Editing a minibinder against a YaaL family protein

The target, a YaaL family protein from Bittarella massiliensis (possibly one domain of it): MEAIIKARASARDWLRRAKGEEQPSDLEQILGDIARTNDELAAAVNRFNFSCDDLLIDAAAFEMQALESRLAFLYRKAKEKGLHIGAQG

The starting design, a 92-residue minibinder: DKIERDGDVATVIIDVDGKTLTLIQDGDRITLTVITHDPDKPETKTTIFILDDNGNVPYLDARDKLRALGLSPEEQAAARRGFKQATRALAQ

Here is the predicted structure of the unmutated complex.
């Protein structure tokens, strides 16, 4: 089951590139991932700022660092696709 | 973490794997001094953070300055915890 699903997705991606349609789908996905990751980061910052429990504060601080790493990866993907991101989150 | 208050000044000292982070808060300013104890490459670096009206260091300013100090993700998280510890000590 999983191998068949992967093969279908791979073939669909190949056909999309052959048609020259890859950029709009990739752009939407990358921008959406950046937006969701920025929302998660804002939520972690908010938890850090307003939590009163030391363990929750510490957890939020680590979460912010992990989300920054995810954003760095997403910005690298955007650069590889020739996208220009005006704001960094 | 070691937390001390003397009047209107709070000091937080954090030891994180080979480094000592000393945060001193006086008013809306936090001075962070990072001492690296590596015998091959000892360093001391200092930077200043300014708190906003809610008593928080603005996220991007903290990120950029902590990165410029060369701190690991673990060390950056520890520094952020120190911001909260210092501000809470002064709020008592």
């Amino acid at each position: 089951m999983e191998a068949i699903i992967k093969a279908r997705a791979s073939a669909r991606d190949w056909l999309r590139r052959a048609k020259g349609e890859e950029q709009p789908s990739d752009l939407e996905q990358i921008l959406g991932d950046i937006a969701r990751t920025n929302d998660e980061l804002a939520a972690a910052v908010n938890r850090f700022n307003f939590s009163c429990d030391d363990l929750l504060i510490d957890a939020a601080a680590f979460e912010m660092q992990a989300l920054e790493s995810r954003l760095a990866f997403l910005y690298r993907k955007a650069k590889e696709k020739g996208l220009h991101i005006g704001a960094q989150g | 973490d070691k937390i001390e208050r003397d009047g209107d000044v709070a000091t937080v000292i954090i030891d994180v794997d080979g480094k000592t982070l000393t945060l001193i808060q006086d008013g809306d300013r936090i001075t962070l001094t990072v001492i690296t104890h590596d015998p091959d490459k000892p360093e001391t670096k200092t930077t200043i953070f300014i708190l906003d009206d809610n008593g928080n260091v603005p996220y991007l300013d903290a990120r950029d300055k902590l990165r410029a100090l060369g701190l690991s993700p673990e060390e950056q998280a520890a520094a952020r915890r120190g911001f909260k510890q210092a501000t809470r000590a002064l709020a008592q």

The target site was mostly helical, with nonpolar L41, V45, F48, I57, A61, F62 and M64 among polar N49 and Q65 and acidic D54, D58 and E68. The binder met it with two helices and a loop. Nobody measured binding here; every structure and outcome is a computational prediction.

1. The N56->R edit changed a binder loop residue that packed on target N49. Scoring placed the variant far below the current lead, the starting design, in predicted binding. No reliable pose emerged, so any trouble fitting the longer, charged side chain could not be traced to a contact.

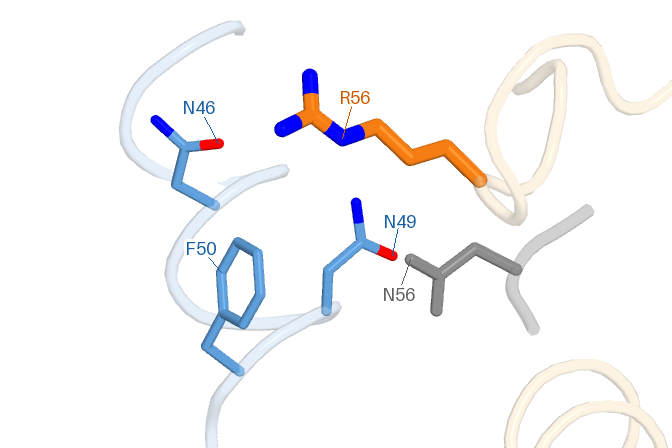
N56->R near target N46, N49 and F50, with the old side chain gray, the new one orange and target residues blue. Throughout, dashed lines are the polar contacts of just the one model drawn; the description keeps to bonds found in a majority of the models.

2. R88->I removed the second binder helix's salt bridge to target D54. The variant showed essentially unchanged predicted binding and was not kept. Isoleucine only grazed target C52 and I57, while binder R81 gained packing on target D58. The bridge seemed dispensable, as solvent-exposed ion pairs often are.

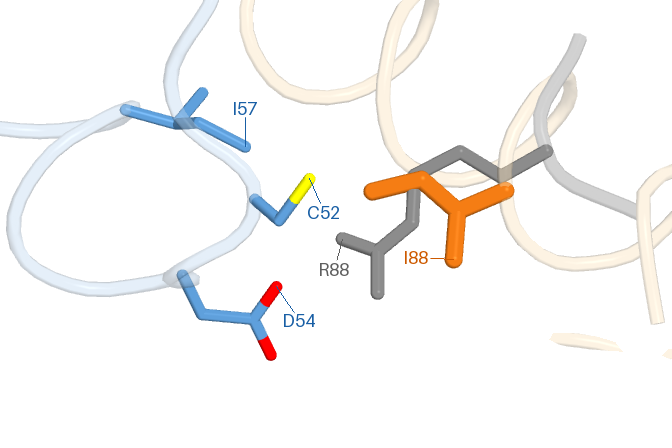
R88->I with target C52, D54 and I57.

3. R63->V replaced an arginine on the first binder helix that packed on target E68 and formed a salt bridge with it. The variant was predicted to bind far less strongly than the current lead. Its placement was uncertain, but valine lacks both the reach and the charge that probably suited E68.

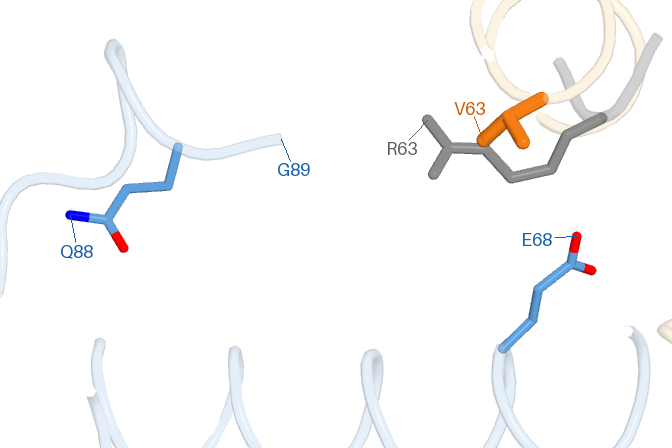
R63->V with target E68, Q88 and G89.

4. N56->Y and R80->Y put aromatic rings where the binder had touched target N49 and F48, respectively. The pair scored far below the current lead in modelled binding. The model found no convincing arrangement, and either ring, or both, could have been responsible.

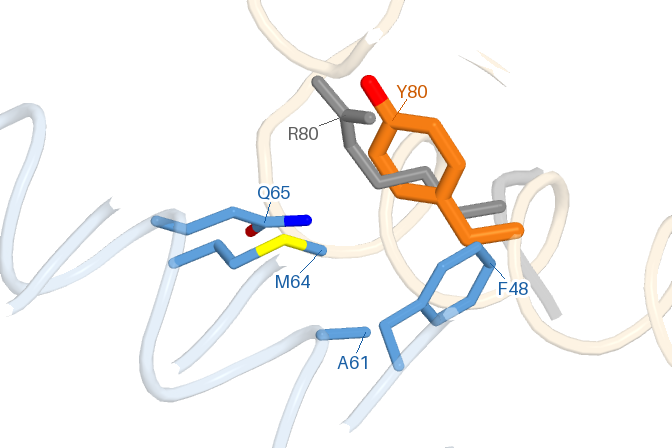
R80->Y with target F48, A61, M64 and Q65.

5. R63->E reversed the charge facing target E68, and E74->L changed a binder residue that just brushed target F62. The variant showed poorer predicted binding. It had no dependable pose. Repulsion between the two glutamates was plausible, though the leucine's share remained unknown.

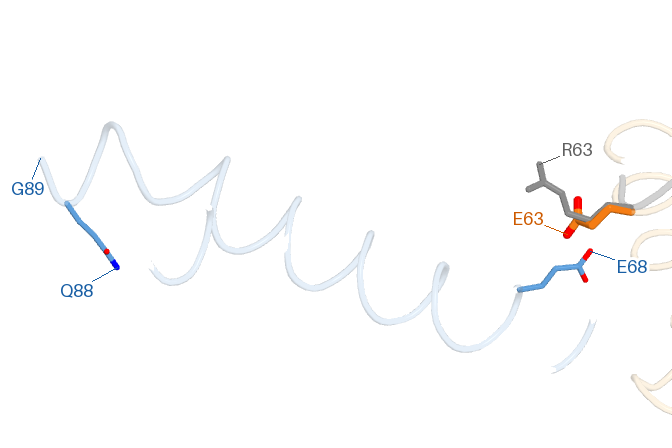
R63->E with target E68, Q88 and G89.

6. A77->V enlarged a residue on the second binder helix that packed on target A61 and F62. The variant was predicted to bind far more strongly and became the current lead. Valine kept both contacts, binder Q76 gained a hydrogen bond to target Q65, and binder R80 now packed on target M64. Two extra methyl groups probably filled the nonpolar patch more snugly and helped seat the helix.

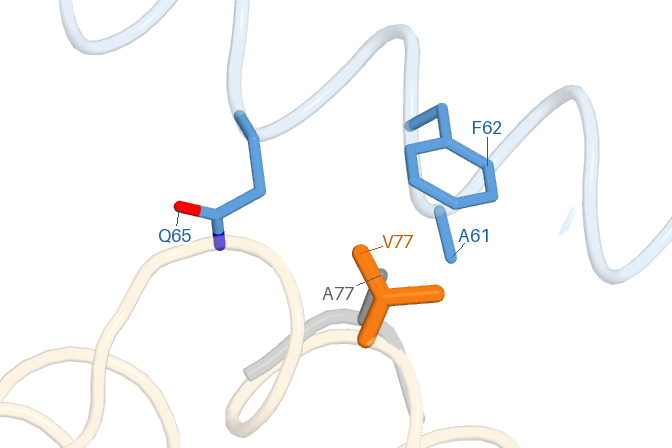
A77->V with target A61, F62 and Q65.

7. V77->F put a ring at the position touching target A61 and F62, while R81->K altered the binder's salt bridge partner for target D58. Scoring put predicted binding far below the current lead's. Phenylalanine touched target D58, A61 and F62, and lysine packed on D58 and kept the bridge, but binder Q76 lost its hydrogen bond to target Q65. The ring may have been too bulky, although the edits were not separated.

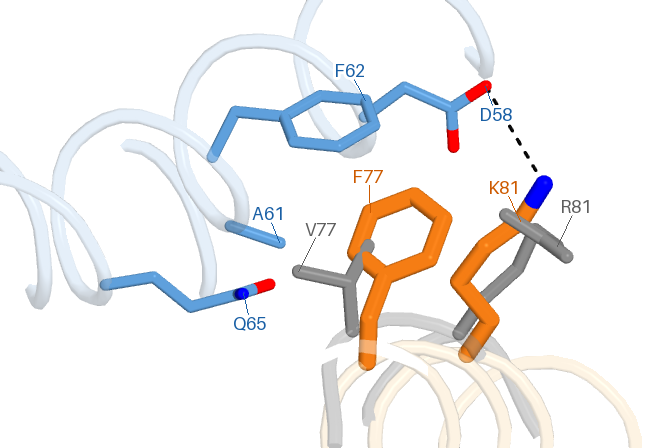
V77->F and R81->K with target D58, A61, F62 and Q65.

8. V77->D swapped the valine against target A61 and F62 for an acid of similar size. The variant showed much poorer predicted binding. No trustworthy pose was found. Burying a carboxylate against nonpolar side chains, close to target D58, was probably costly.

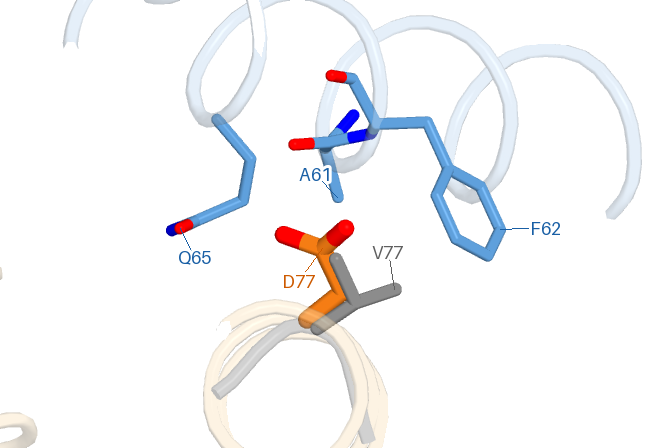
V77->D, laid onto the earlier design's pose, with target A61, F62 and Q65.

9. Y59->L and R63->W both changed the first binder helix. The tyrosine had packed on target L41, V45, M64 and E68 and hydrogen-bonded to E68, which was also the arginine's salt bridge partner. Binding was computed to be far weaker than for the current lead. The model could not place the variant confidently. Losing two polar links to E68 was a likely cause, but neither edit was isolated.

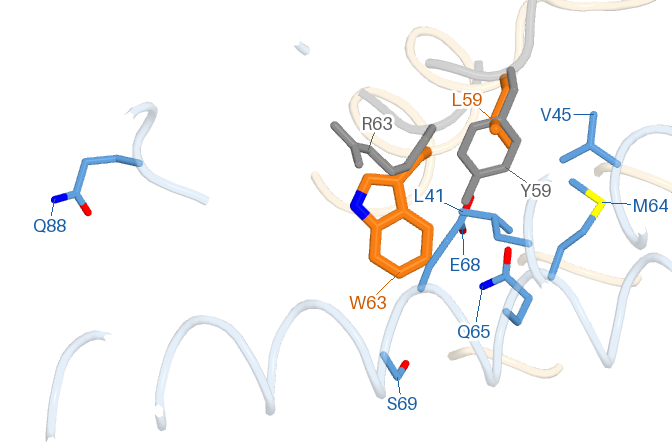
Y59->L and R63->W with target L41, V45, M64 and E68.

10. P73->L replaced a proline on the second binder helix that packed on target Q65. The variant scored far below the current lead in predicted binding. Leucine still packed on Q65, so the contacts did not explain the drop.

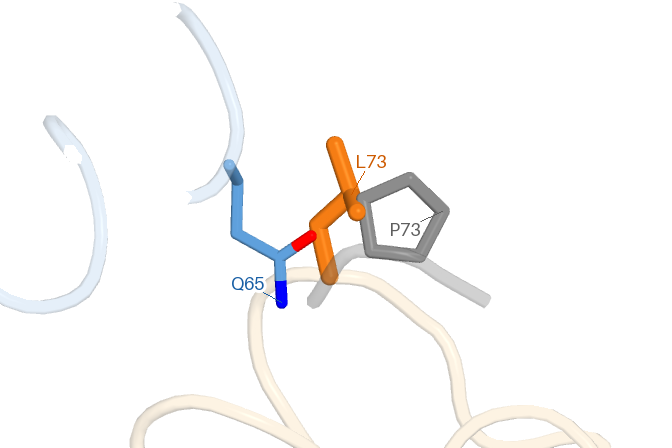
P73->L with target Q65.

11. H37->N changed a binder loop residue with no steady target contact, and N56->R revisited the one packing on target N49. The variant showed better predicted binding and became the current lead, carrying both edits forward alongside V77. Arginine still packed on N49, and N37 made no steady contact. Binder V77 and R81 gained packing on target D58, and binder K84 gained a hydrogen bond to the backbone of target F48. Since N56->R alone had fared badly in trial 1, its effect apparently depended on V77, N37 or both, and neither new edit could take sole credit.

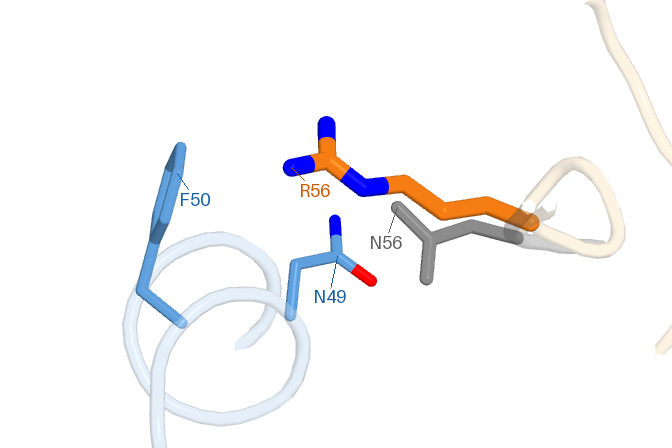
N56->R with target N49 and F50.

12. E74->D shortened the binder acid that lightly touched target F62. The variant was predicted to bind about as strongly as the current lead, which stayed in place. Aspartate packed on F62, but that contact apparently added little.

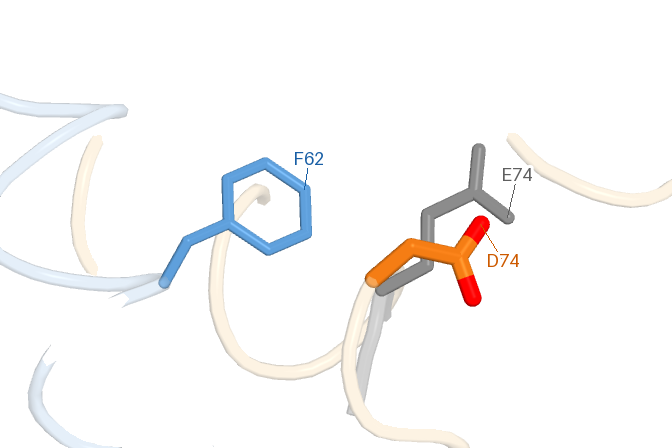
E74->D with target F62.

13. R81->Q neutralized the binder residue that packed on target D58 and formed a salt bridge with it. Scoring placed it far below the current lead in modelled binding. Glutamine made only a hydrogen bond to D58. Binder R56 gained packing on target F50, but binder V77 left D58, and binder K84 and R88 lost hydrogen bonds to the backbone of target S51 and C52. The charge pair probably anchored this stretch of helix.

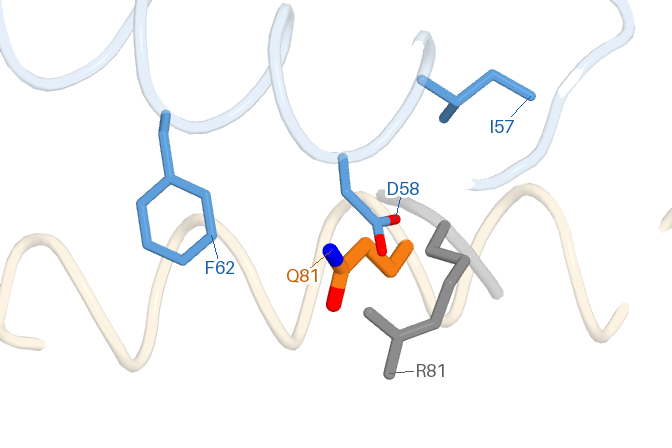
R81->Q with target I57, D58 and F62.

14. T87->D added an acid at a second-helix position that had no steady target contact. The variant showed much the same predicted binding and was set aside. Aspartate also made no steady contact, which probably explained the tolerance. Binder R56 gained packing on target F50, while binder V77 and R81 lost theirs on target D58.

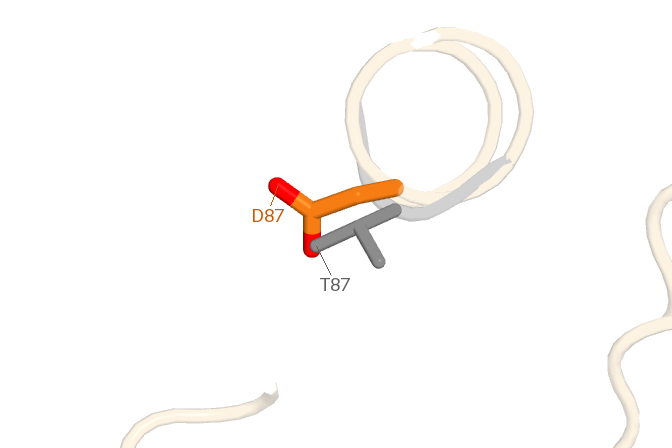
T87->D, with no target residue close enough to be drawn.

15. V77->I added one carbon to the binder side chain packed on target D58, A61 and F62. The variant was expected to bind less strongly than the current lead. Isoleucine kept A61 and F62 but traded D58 for target Q65. Binder R81 also lost its packing on D58, and binder R56 gained target F50. With alanine also inferior, the space appeared to be about valine-sized.

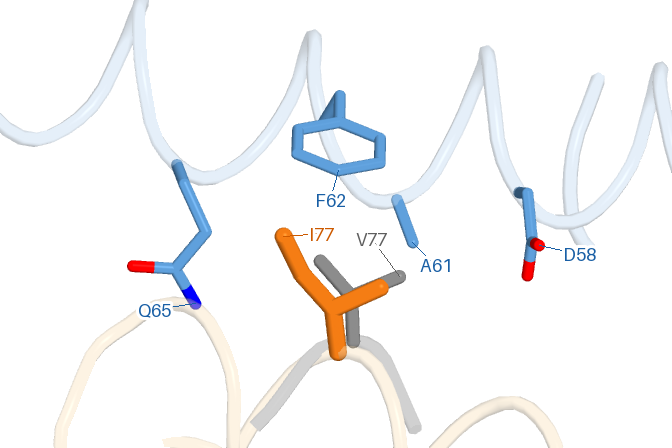
V77->I with target D58, A61, F62 and Q65.

16. P73->H and E74->R changed neighboring binder residues, one packed on target Q65 and the other skimming target F62. The pair scored about level with the current lead in predicted binding and was not adopted. Histidine packed on Q65 and hydrogen-bonded to it, arginine packed on F62, and binder R56 reached target F50. The added contacts brought no net gain, though proline was evidently replaceable in this combination.

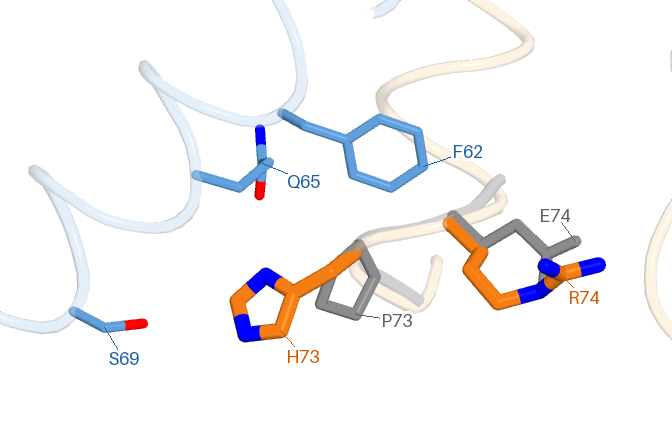
P73->H and E74->R with target F62, Q65 and S69.

17. R63->Y exchanged the binder arginine paired with target E68 for a neutral ring. The variant showed far poorer predicted binding. Tyrosine still packed on E68, but the salt bridges from binder positions 63 and 67 were both gone. As every replacement for R63 had removed its positive charge, that charge seemed to be what E68 needed.

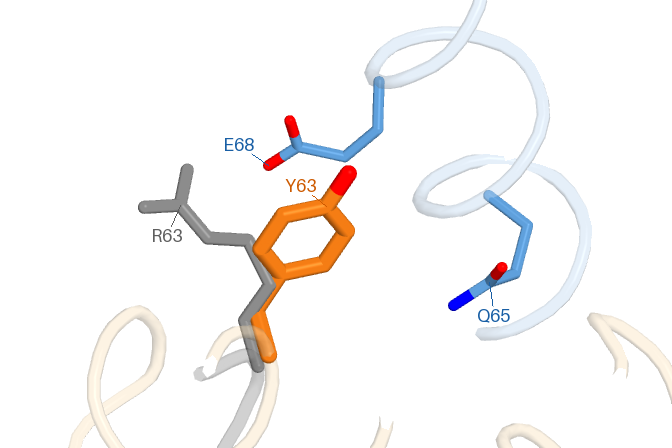
R63->Y with target Q65 and E68.

18. R80->L shortened a binder side chain that lay against target F48 and M64. The variant was predicted to bind less strongly than the current lead. Leucine retained F48 but lost M64. Arginine's long, flexible chain probably spanned the two nonpolar residues in a way leucine could not.

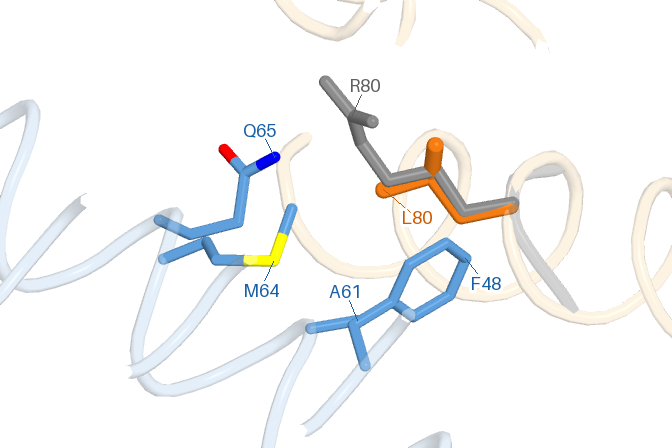
R80->L with target F48, A61, M64 and Q65.

19. P73->Y changed the binder's proline on target Q65. K84->R changed a lysine that packed on target F48 and I57 and hydrogen-bonded to the backbone of target F48, N49 and S51. Scoring put the pair below the current lead in predicted binding. Tyrosine kept Q65 and hydrogen-bonded to target S69, while arginine retained the lysine's contacts and added packing on N49. Binder R88 gained packing on target C52, and binder Q76 lost its packing on Q65. These mostly added contacts did not account for the decline, and neither edit could be singled out.

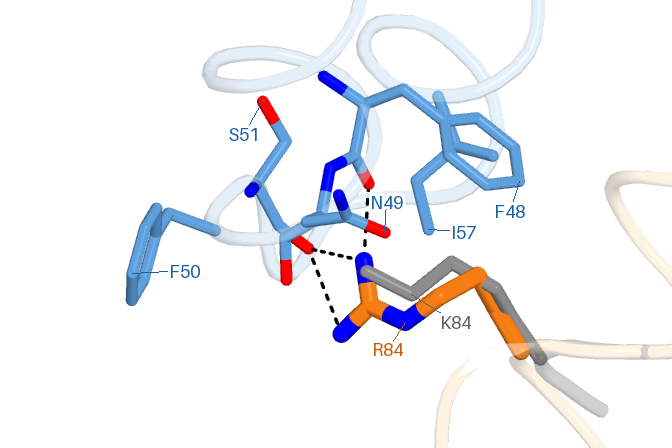
K84->R with target F48, N49, F50, S51 and I57.

The best design overall came from trial 11 and carried H37->N, N56->R and A77->V. It had a confidently modelled interface and was predicted to bind far better than the start.

Its sequence: DKIERDGDVATVIIDVDGKTLTLIQDGDRITLTVITNDPDKPETKTTIFILDDNGRVPYLDARDKLRALGLSPEEQVAARRGFKQATRALAQ

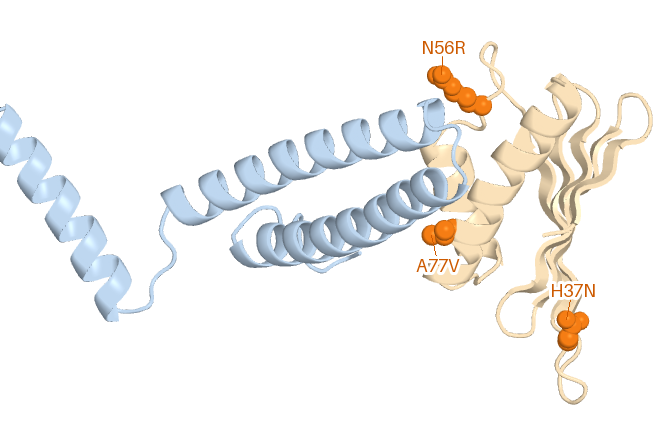
The final complex, with the target pale blue, the binder pale orange and side chains that differ from the start as orange spheres.

For this target, the predictions favored a compact nonpolar side chain at binder position 77, against target A61 and F62. Valine beat alanine, isoleucine and aspartate there. They also favored positive charges facing two target acids, with binder R63 at E68 and binder R81 at D58, and a long side chain at binder 80 spanning target F48 and M64.

Binder Y59 covered target L41, V45 and M64, and binder K84 bonded to the target backbone around N49. Both looked worth keeping, though each was only changed alongside another edit. Binder R56 was favored only in the company of V77 and N37, while positions 74, 87 and 88 tolerated the single edits tried. The predictions argued against neutralizing R63 or R81, putting an acid or extra bulk at 77, placing leucine at 73, and assuming that more contacts meant a better design.